# Fitting a minibinder to an MD-2-related lipid-recognition protein

How do you hold on to an oily surface whose side chains are spread over strands, loops and helix? You have to cover it closely while satisfying the polar groups around its rim. That is the problem posed by our target, an MD-2-related lipid-recognition domain-containing protein from Drosophilinae. Nothing here is measured: every structure and outcome is a prediction.

Here is the target: MWLQLGLWMLLLEAAHARLLKFTNVKCLELPTNAGFCRYDYCRLKVVRRNQVELSLKVTLLELPITNLTTRLQCFQRSDGYRPFLYNILFDFCKLMGARKYQLSFERFVFDTIRQHSNFNHTCPWTENYMMVDKFALDINKINMPVPPGVYRLDFTFYAYGIARSLTQVYFEKID

And here is our starting minibinder, 63 residues long: MTEEEQRAAQFLFVLAAKGKDEEAKEIAKEHPEIIENAKRGAKSKGISKPARELLESLIKRFE

In silico complex, binder last:
Amino acid sequence: MWLQLGLWMLLLEAAHARLLKFTNVKCLELPTNAGFCRYDYCRLKVVRRNQVELSLKVTLLELPITNLTTRLQCFQRSDGYRPFLYNILFDFCKLMGARKYQLSFERFVFDTIRQHSNFNHTCPWTENYMMVDKFALDINKINMPVPPGVYRLDFTFYAYGIARSLTQVYFEKID
Amino acid sequence: MTEEEQRAAQFLFVLAAKGKDEEAKEIAKEHPEIIENAKRGAKSKGISKPARELLESLIKRFE
């Protein structure tokens, strides 16, 4: 009787389990980087079932940075990775320095990363690195109103109008 | 989708993610171009079926 009750409780939790987790990451120095930056590390670490931590660090070799733009592209996996809603070019310096709240997808994305990163100040960027450390997606903390599926976010960083690096972050949502 | 249509879709997405629907509907009333641009985006050539369906659900939620 008690073992059956325990089994029923486990089945009920599994039947209602929602999940949001990283599944892959790729960090690429682009051909036009010209020594502007370097990835020191770029990895996922499985810390327990369905909990995957992202850690990456970029060393910045030309400082200070006063001109940094980012292209954020979203893809959904079906027959290959297909564009999904968003292909956005934005000023990273202005995003980090905004005093008034603005409703934007890029703000949403970087707000979810903020506590695990040094993305907490604006330009001039004087630190010789950009870092995300031990960041795990948590379905209970991040409301992601997309269909269940596998997704990829591409972050292309441009400094002074030149493409420097590409970070591709893959994640899965299970409802 | 054009840049304006993409921005409208992003705006509705973020409103949905925040979960404050009554505040979001008030913002949409003050800026009717957001729903209009999102509706055009949902009809754009080349939009995938899952993207169109998501955008249509966001429009219905906040219009």
């Amino acid at each position: 009787m008690w073992l059956q009750l325990g089994l029923w409780m486990l089945l009920l939790e599994a039947a209602h389990a929602r999940l949001l987790k990283f599944t892959n990451v790729k960090c690429l120095e682009l051909p036009t980087n010209a020594g502007f930056c370097r990835y020191d590390y770029c990895r996922l670490k499985v810390v327990r079932r369905n909990q995957v931590e992202l850690s990456l660090k970029v060393t910045l070799l030309e400082l200070p940075i006063t001109n940094l733009t980012t292209r954020l592209q979203c893809f959904q996996r079906s027959d290959g990775y297909r564009p999904f809603l968003y292909n956005i070019l934005f000023d990273f310096c202005k995003l980090m320095g905004a005093r008034k709240y603005q409703l934007s997808f890029e703000r949403f994305v970087f707000d979810t990363i903020r506590q695990h990163s040094n993305f907490n100040h604006t330009c001039p960027w004087t630190e010789n690195y950009m870092m995300v450390d031990k960041f795990a997606l948590d379905i209970n903390k991040i409301n992601m109103p997309v269909p269940p599926g596998v997704y990829r976010l591409d972050f292309t960083f441009y400094a002074y109008g030149i493409a420097r690096s590409l970070t591709q972050v893959y994640f899965e949502k299970i409802d | 989708m054009t840049e304006e249509e993409q921005r409208a879709a992003q705006f509705l997405f973020v409103l949905a993610a925040k979960g404050k629907d009554e505040e979001a509907k008030e913002i949409a009333k003050e800026h009717p171009e957001i729903i209009e641009n999102a509706k055009r985006g949902a009809k754009s050539k080349g939009i995938s079926k899952p993207a169109r369906e998501l955008l249509e659900s966001l429009i219905k939620r906040f219009e």

The binder's first helix lies against target L103, F105, F108 and P145, and its fourth helix meets target F84 and L85. We compare each candidate with the best design so far, which we call the parent.

## The first helix and its neighbours

F11R+A17R+L54Q makes predicted binding far weaker. In the parent, binder F11 covers target L103, A17 sits against target F108 and P145, and L54 meets target F84, L85 and V146. The candidate has no reliable placement. Polar groups probably suit these oily patches badly, but we cannot single out one mutation.

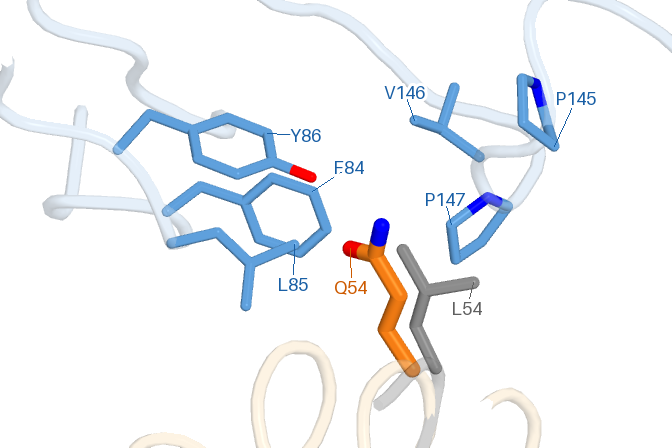
L54Q laid onto the parent's pose near target F84, L85 and V146, with the old side chain gray, the new one orange and target residues blue. These views use one predicted model apiece and draw its polar contacts as dashes; the discussion ignores those that don't recur across predictions.

Against the parent, A16Q+A17Y+S48I is predicted to leave us a poorer binder. Binder positions 16 and 17 both lose backbone hydrogen bonds to target N143. The tyrosine reaches target K141 and I142, and the isoleucine finds target R82, but these gains apparently do not compensate.

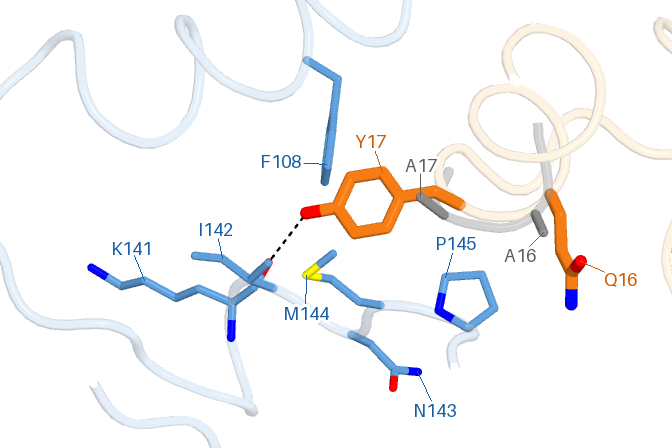
A17Y and A16Q beside target F108, K141, N143 and P145.

Now F13D: it sharply weakens predicted affinity. Binder F13 nestles among target Y86, F105, F108, P145 and V146, and with aspartate no convincing complex forms. The likely cost is losing the ring and pushing a charge into a hydrophobic pocket.

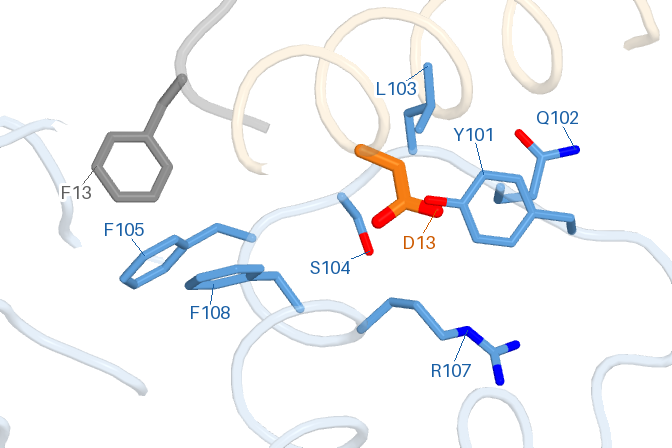
F13D laid onto the parent's pose, with target L103, F105 and F108.

The complex bearing V14M+A17P+A51E is likely looser than the parent's. The methionine gains target F108 and P145, but proline gives up both, along with the hydrogen bond to target N143. Binder F13 also loses target F108. Proline may distort the helix, though its effect is not isolated.

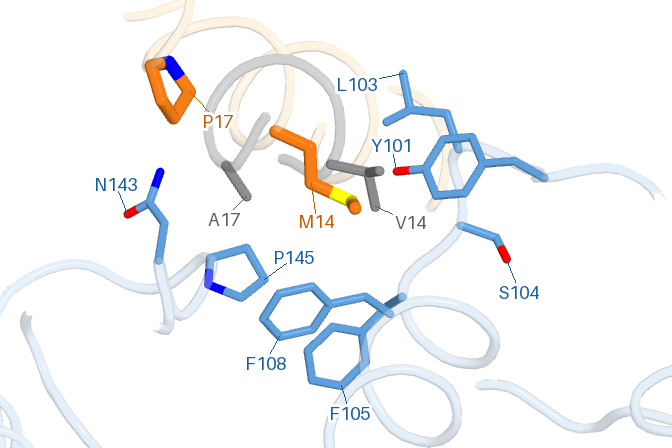
V14M and A17P with target L103, F108, N143 and P145.

Here's what F13W+V14W+S48M does: it lowers predicted affinity drastically. The parent's F13 already occupies its pocket, and its V14 rests on target L103 and S104. Two tryptophans may overcrowd this face, but the modelled arrangement is too uncertain to tell.

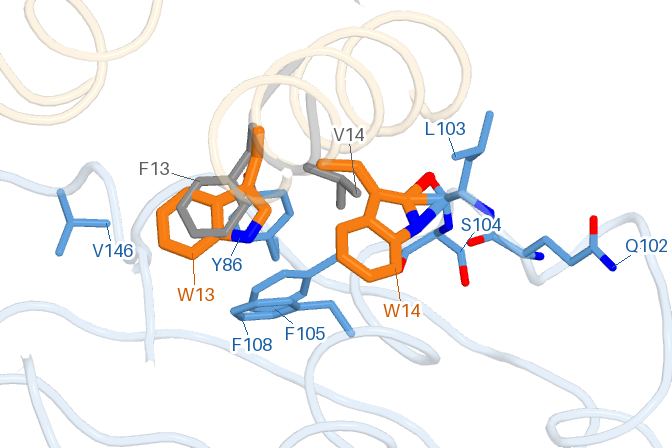
F13W and V14W with target Y86, L103, F105 and F108.

R7K+F11L+A17S greatly decreases the binder's expected affinity. These modest-looking mutations touch binder R7's salt bridge to target E106, the cover over target L103, and the fit against target F108 and P145. With no trustworthy structure, we cannot say which suffers.

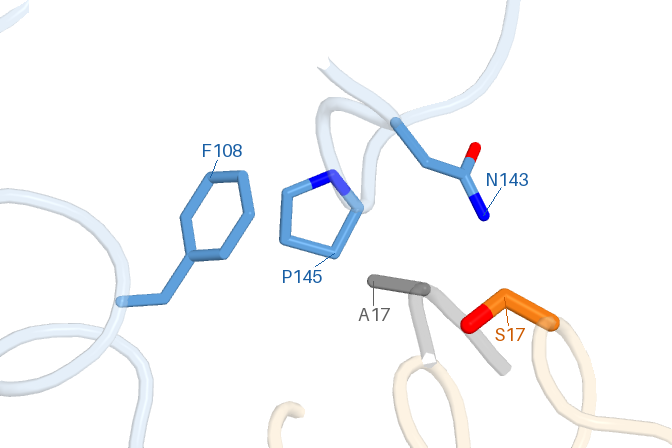
A17S beside target F108, N143 and P145.

F13K makes computed binding far weaker, leaving no dependable fit. Both a positive and a negative charge have now failed in place of this binder ring, which suggests the pocket needs hydrophobic character.

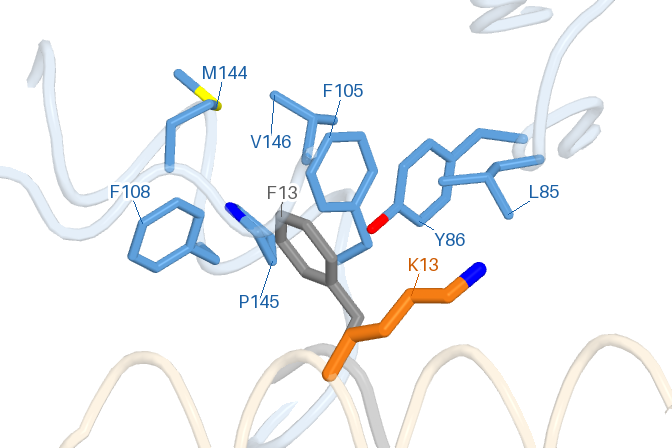
F13K among target Y86, F105, F108 and P145.

L15F is predicted to leave us a much poorer binder than the parent. Binder L15 only grazes target L103, yet the candidate cannot be placed with confidence. The contacts do not explain so large a loss.

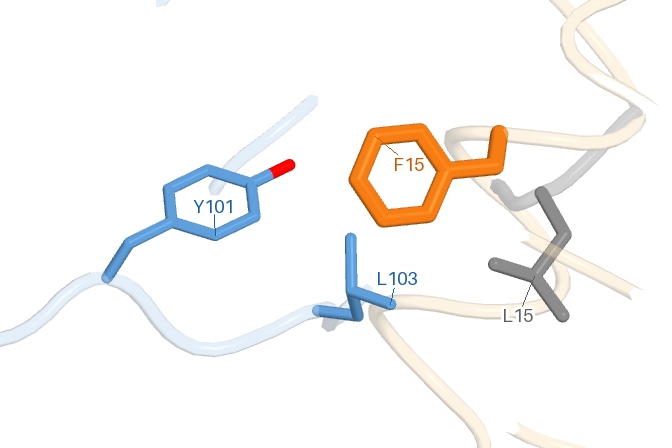
L15F laid onto the parent's pose near target Y101 and L103.

Take A9L+F11Y+L54P: it leaves predicted affinity about as it is. The tyrosine still covers target L103, while proline trades target F84, L85 and V146 for P147. Binder Q6 lets go of target N87, but binder F13 and V14 gain packing, perhaps balancing the losses. We keep the parent.

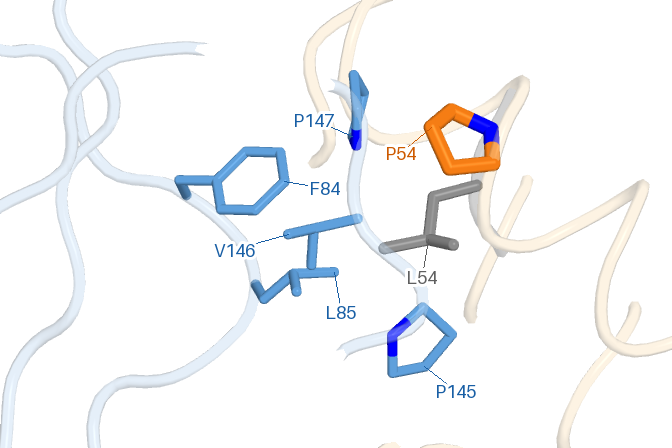
L54P with target F84, L85, V146 and P147.

## Around the end of the first helix

With G19Y, the complex is likely tighter than with the parent. Glycine in this binder loop makes no lasting contact, whereas tyrosine lies against target L103. Binder K18 shifts from that leucine to target F108, and binder F13 gains target M144. The ring plausibly helps by shielding more oily surface from water. We carry G19Y forward.

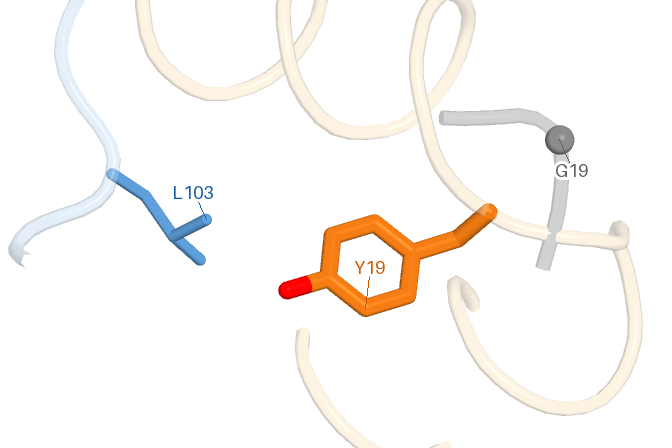
G19Y beside target L103.

What does A9T+V14I+A17V do? It lowers predicted affinity. Threonine and isoleucine both add packing, but binder position 17 loses its backbone hydrogen bond to target N143. Binder F13 also leaves target V146, and binder K18 leaves target F108. Extra contact in one place can evidently come with a poorer fit nearby.

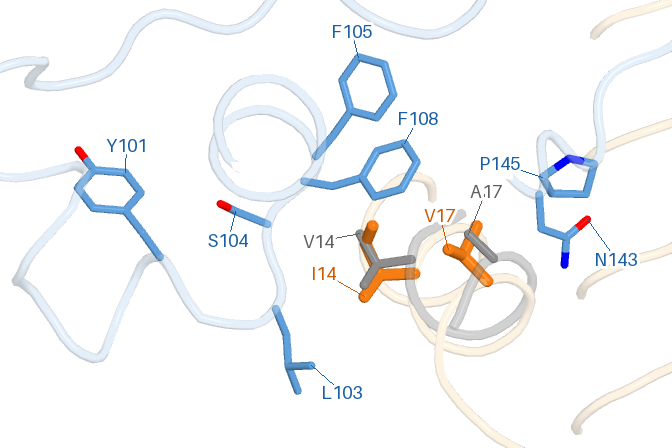
V14I and A17V with target L103, F105, F108 and N143.

## The target's strand and the central pocket

In the binder's fourth helix, A51M decreases modelled affinity. Methionine meets target F84 and L85 just as alanine does, but binder Q6 loses its hydrogen bond to the backbone of target N87. The longer side chain may shift the binder along this edge.

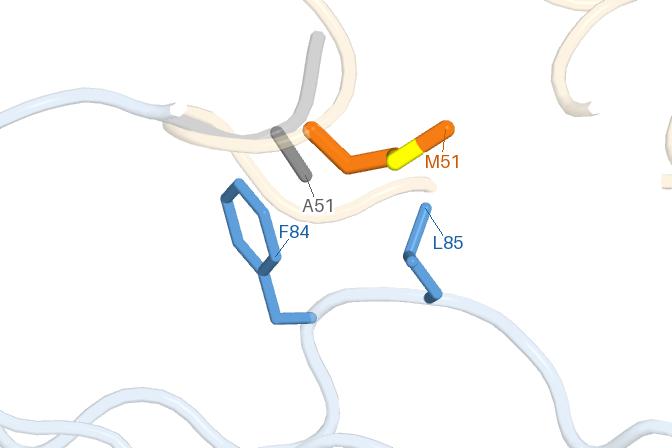
A51M against target F84 and L85.

Q6E+F11L+A51S makes predicted binding stronger. Serine hydrogen-bonds to the backbone of target L85, binder P50 picks up target F84, and leucine keeps target L103 covered. Glutamate, however, gives up the glutamine's hydrogen bonds to the target backbone, so the mutations may not all help. All three enter the new parent.

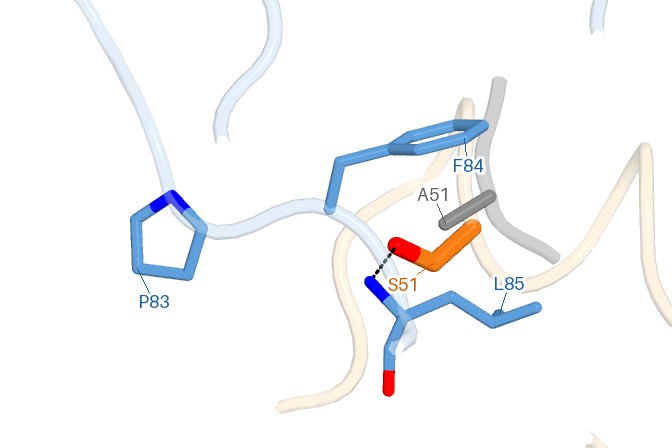
A51S beside target P83, F84 and L85.

Against that parent, A17I is predicted to give a far poorer binder. Isoleucine still touches target F108 and P145, but binder positions 16 and 17 lose their backbone hydrogen bonds to target N143. Binder F13 loses target F108, and binder Y19 loses target L103. Despite new contacts elsewhere, the branched side chain seems to prop this end of the helix away.

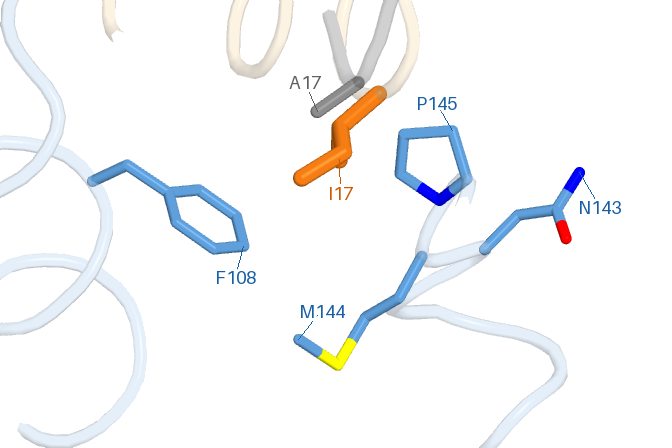
A17I with target F108, N143, M144 and P145.

Consider E6Q+Q10G+S51A: it improves predicted affinity. The restored binder Q6 lies along target Y86, N87 and I88 and again bonds to the N87 backbone; its amide can donate a hydrogen bond, which charged glutamate cannot. Alanine exchanges serine's bond for contact with target F84. Glycine sheds packing on target I88 and F105, but may let the helix settle closer. We cannot divide the credit, and all three go forward.

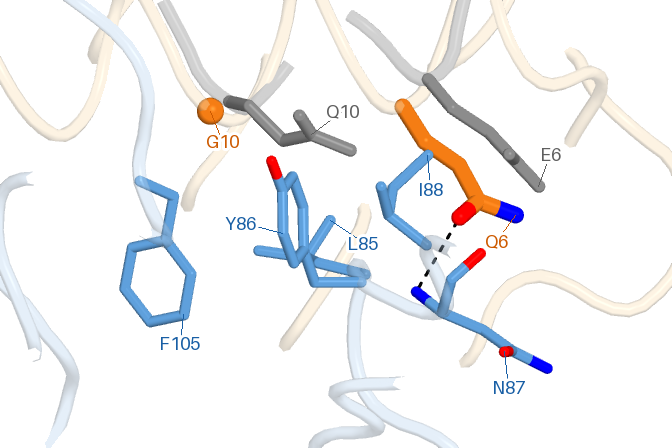
Q10G and E6Q with target Y86, N87, I88 and F105.

The complex carrying E3L+F13I+A51Y is likely looser than the parent's. Isoleucine fails to reach target F108 and V146, leucine only brushes target I88, and binder A16 loses its bond to target N143. Tyrosine adds a bond to the target L85 backbone, but that may not repay an underfilled pocket.

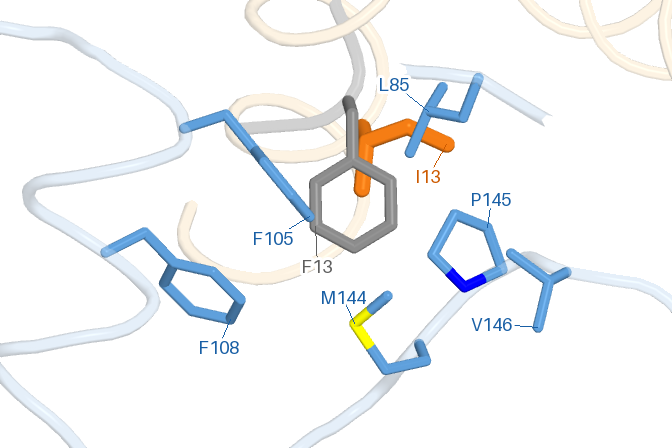
F13I among target F105, F108, M144, P145 and V146.

## From the rim to the centre

Here's what I27V does: it keeps computed affinity about the same. Either side chain in the binder's second helix merely skims target L103, so removing a methyl group probably matters little. The parent stays.

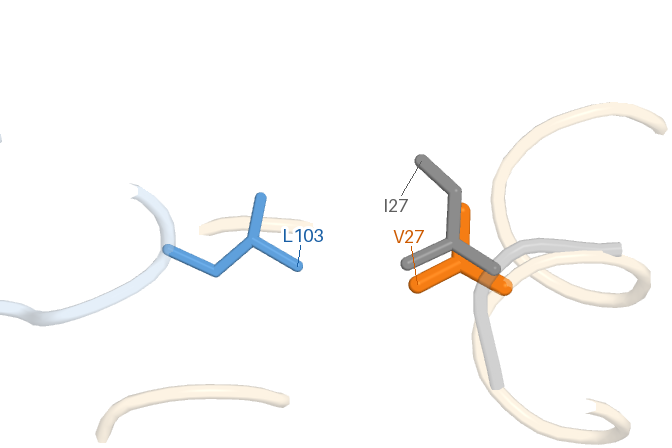
I27V near target L103.

E3V+A16F+A51F does not appreciably alter expected affinity, so the parent stays again. Binder F16 keeps the backbone bond to target N143, and binder F51 still meets target F84 and L85. Packing lost on target Q76, I88 and P145 may be offset by gains at binder F13 and V14.

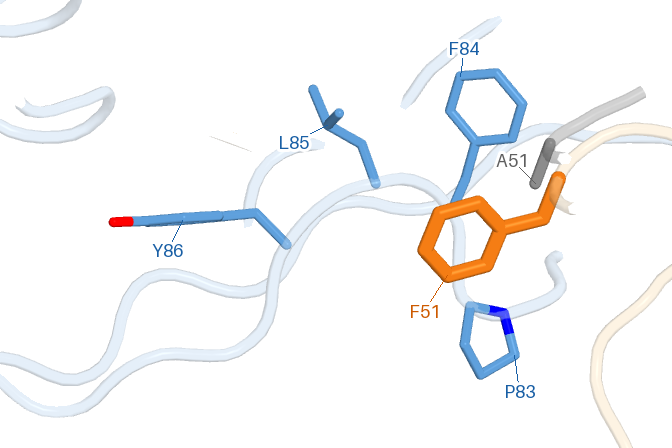
A51F beside target P83, F84, L85 and Y86.

Q6M+G10A+F13K makes predicted binding far weaker, and the binder sits differently. Methionine lands on target F84, alanine meets target M144 and P145, and lysine bonds to the target N143 backbone instead of filling the pocket. Given its earlier result alone, F13K is the leading suspect.

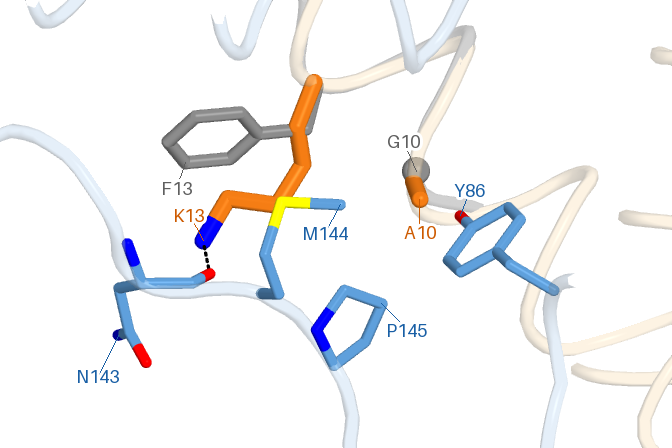
F13K and G10A with target Y86, N143, M144 and P145, the parent laid onto the new pose.

## The whole interface

The best design in the series comes from E6Q+Q10G+S51A. It differs from the start by Q10G+F11L+G19Y and is predicted to bind far better, in a confidently modelled complex.

Its sequence is: MTEEEQRAAGLLFVLAAKYKDEEAKEIAKEHPEIIENAKRGAKSKGISKPARELLESLIKRFE

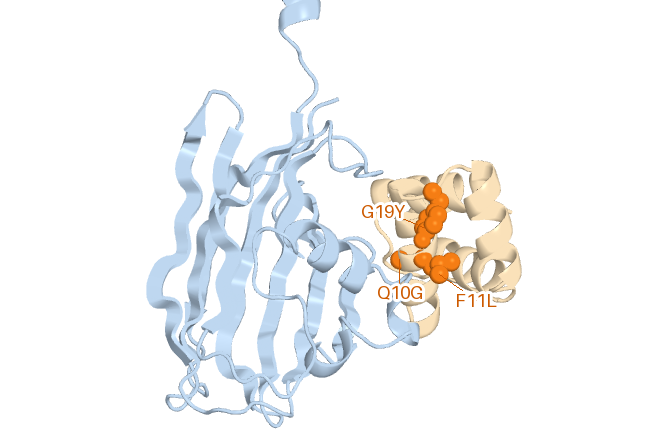
The final complex, with the target pale blue, the binder pale orange and side chains that differ from the start as orange spheres.

So what does this target want? The predictions favor phenylalanine at binder position 13, seated among target F105, F108 and M144 to V146. They favor alanine at binder position 17, with the adjoining backbone close enough to bond to target N143. Around target L103, they favor a hydrophobic cover from binder L11, V14 and Y19, of which only the tyrosine is shown to help on its own.

Along the other edge, the favored design uses Q6 to bond to the target N87 backbone, R7 to pair with target E106, and A51 and L54 to cover target F84 and L85. This side looks more forgiving: methionine at binder position 51 lowers predicted affinity, yet serine and phenylalanine are tolerated alongside other mutations. Binder G10, too, is supported only in combination.

Above all, the predictions argue against a charge at binder position 13, phenylalanine at 15 and added bulk at 17.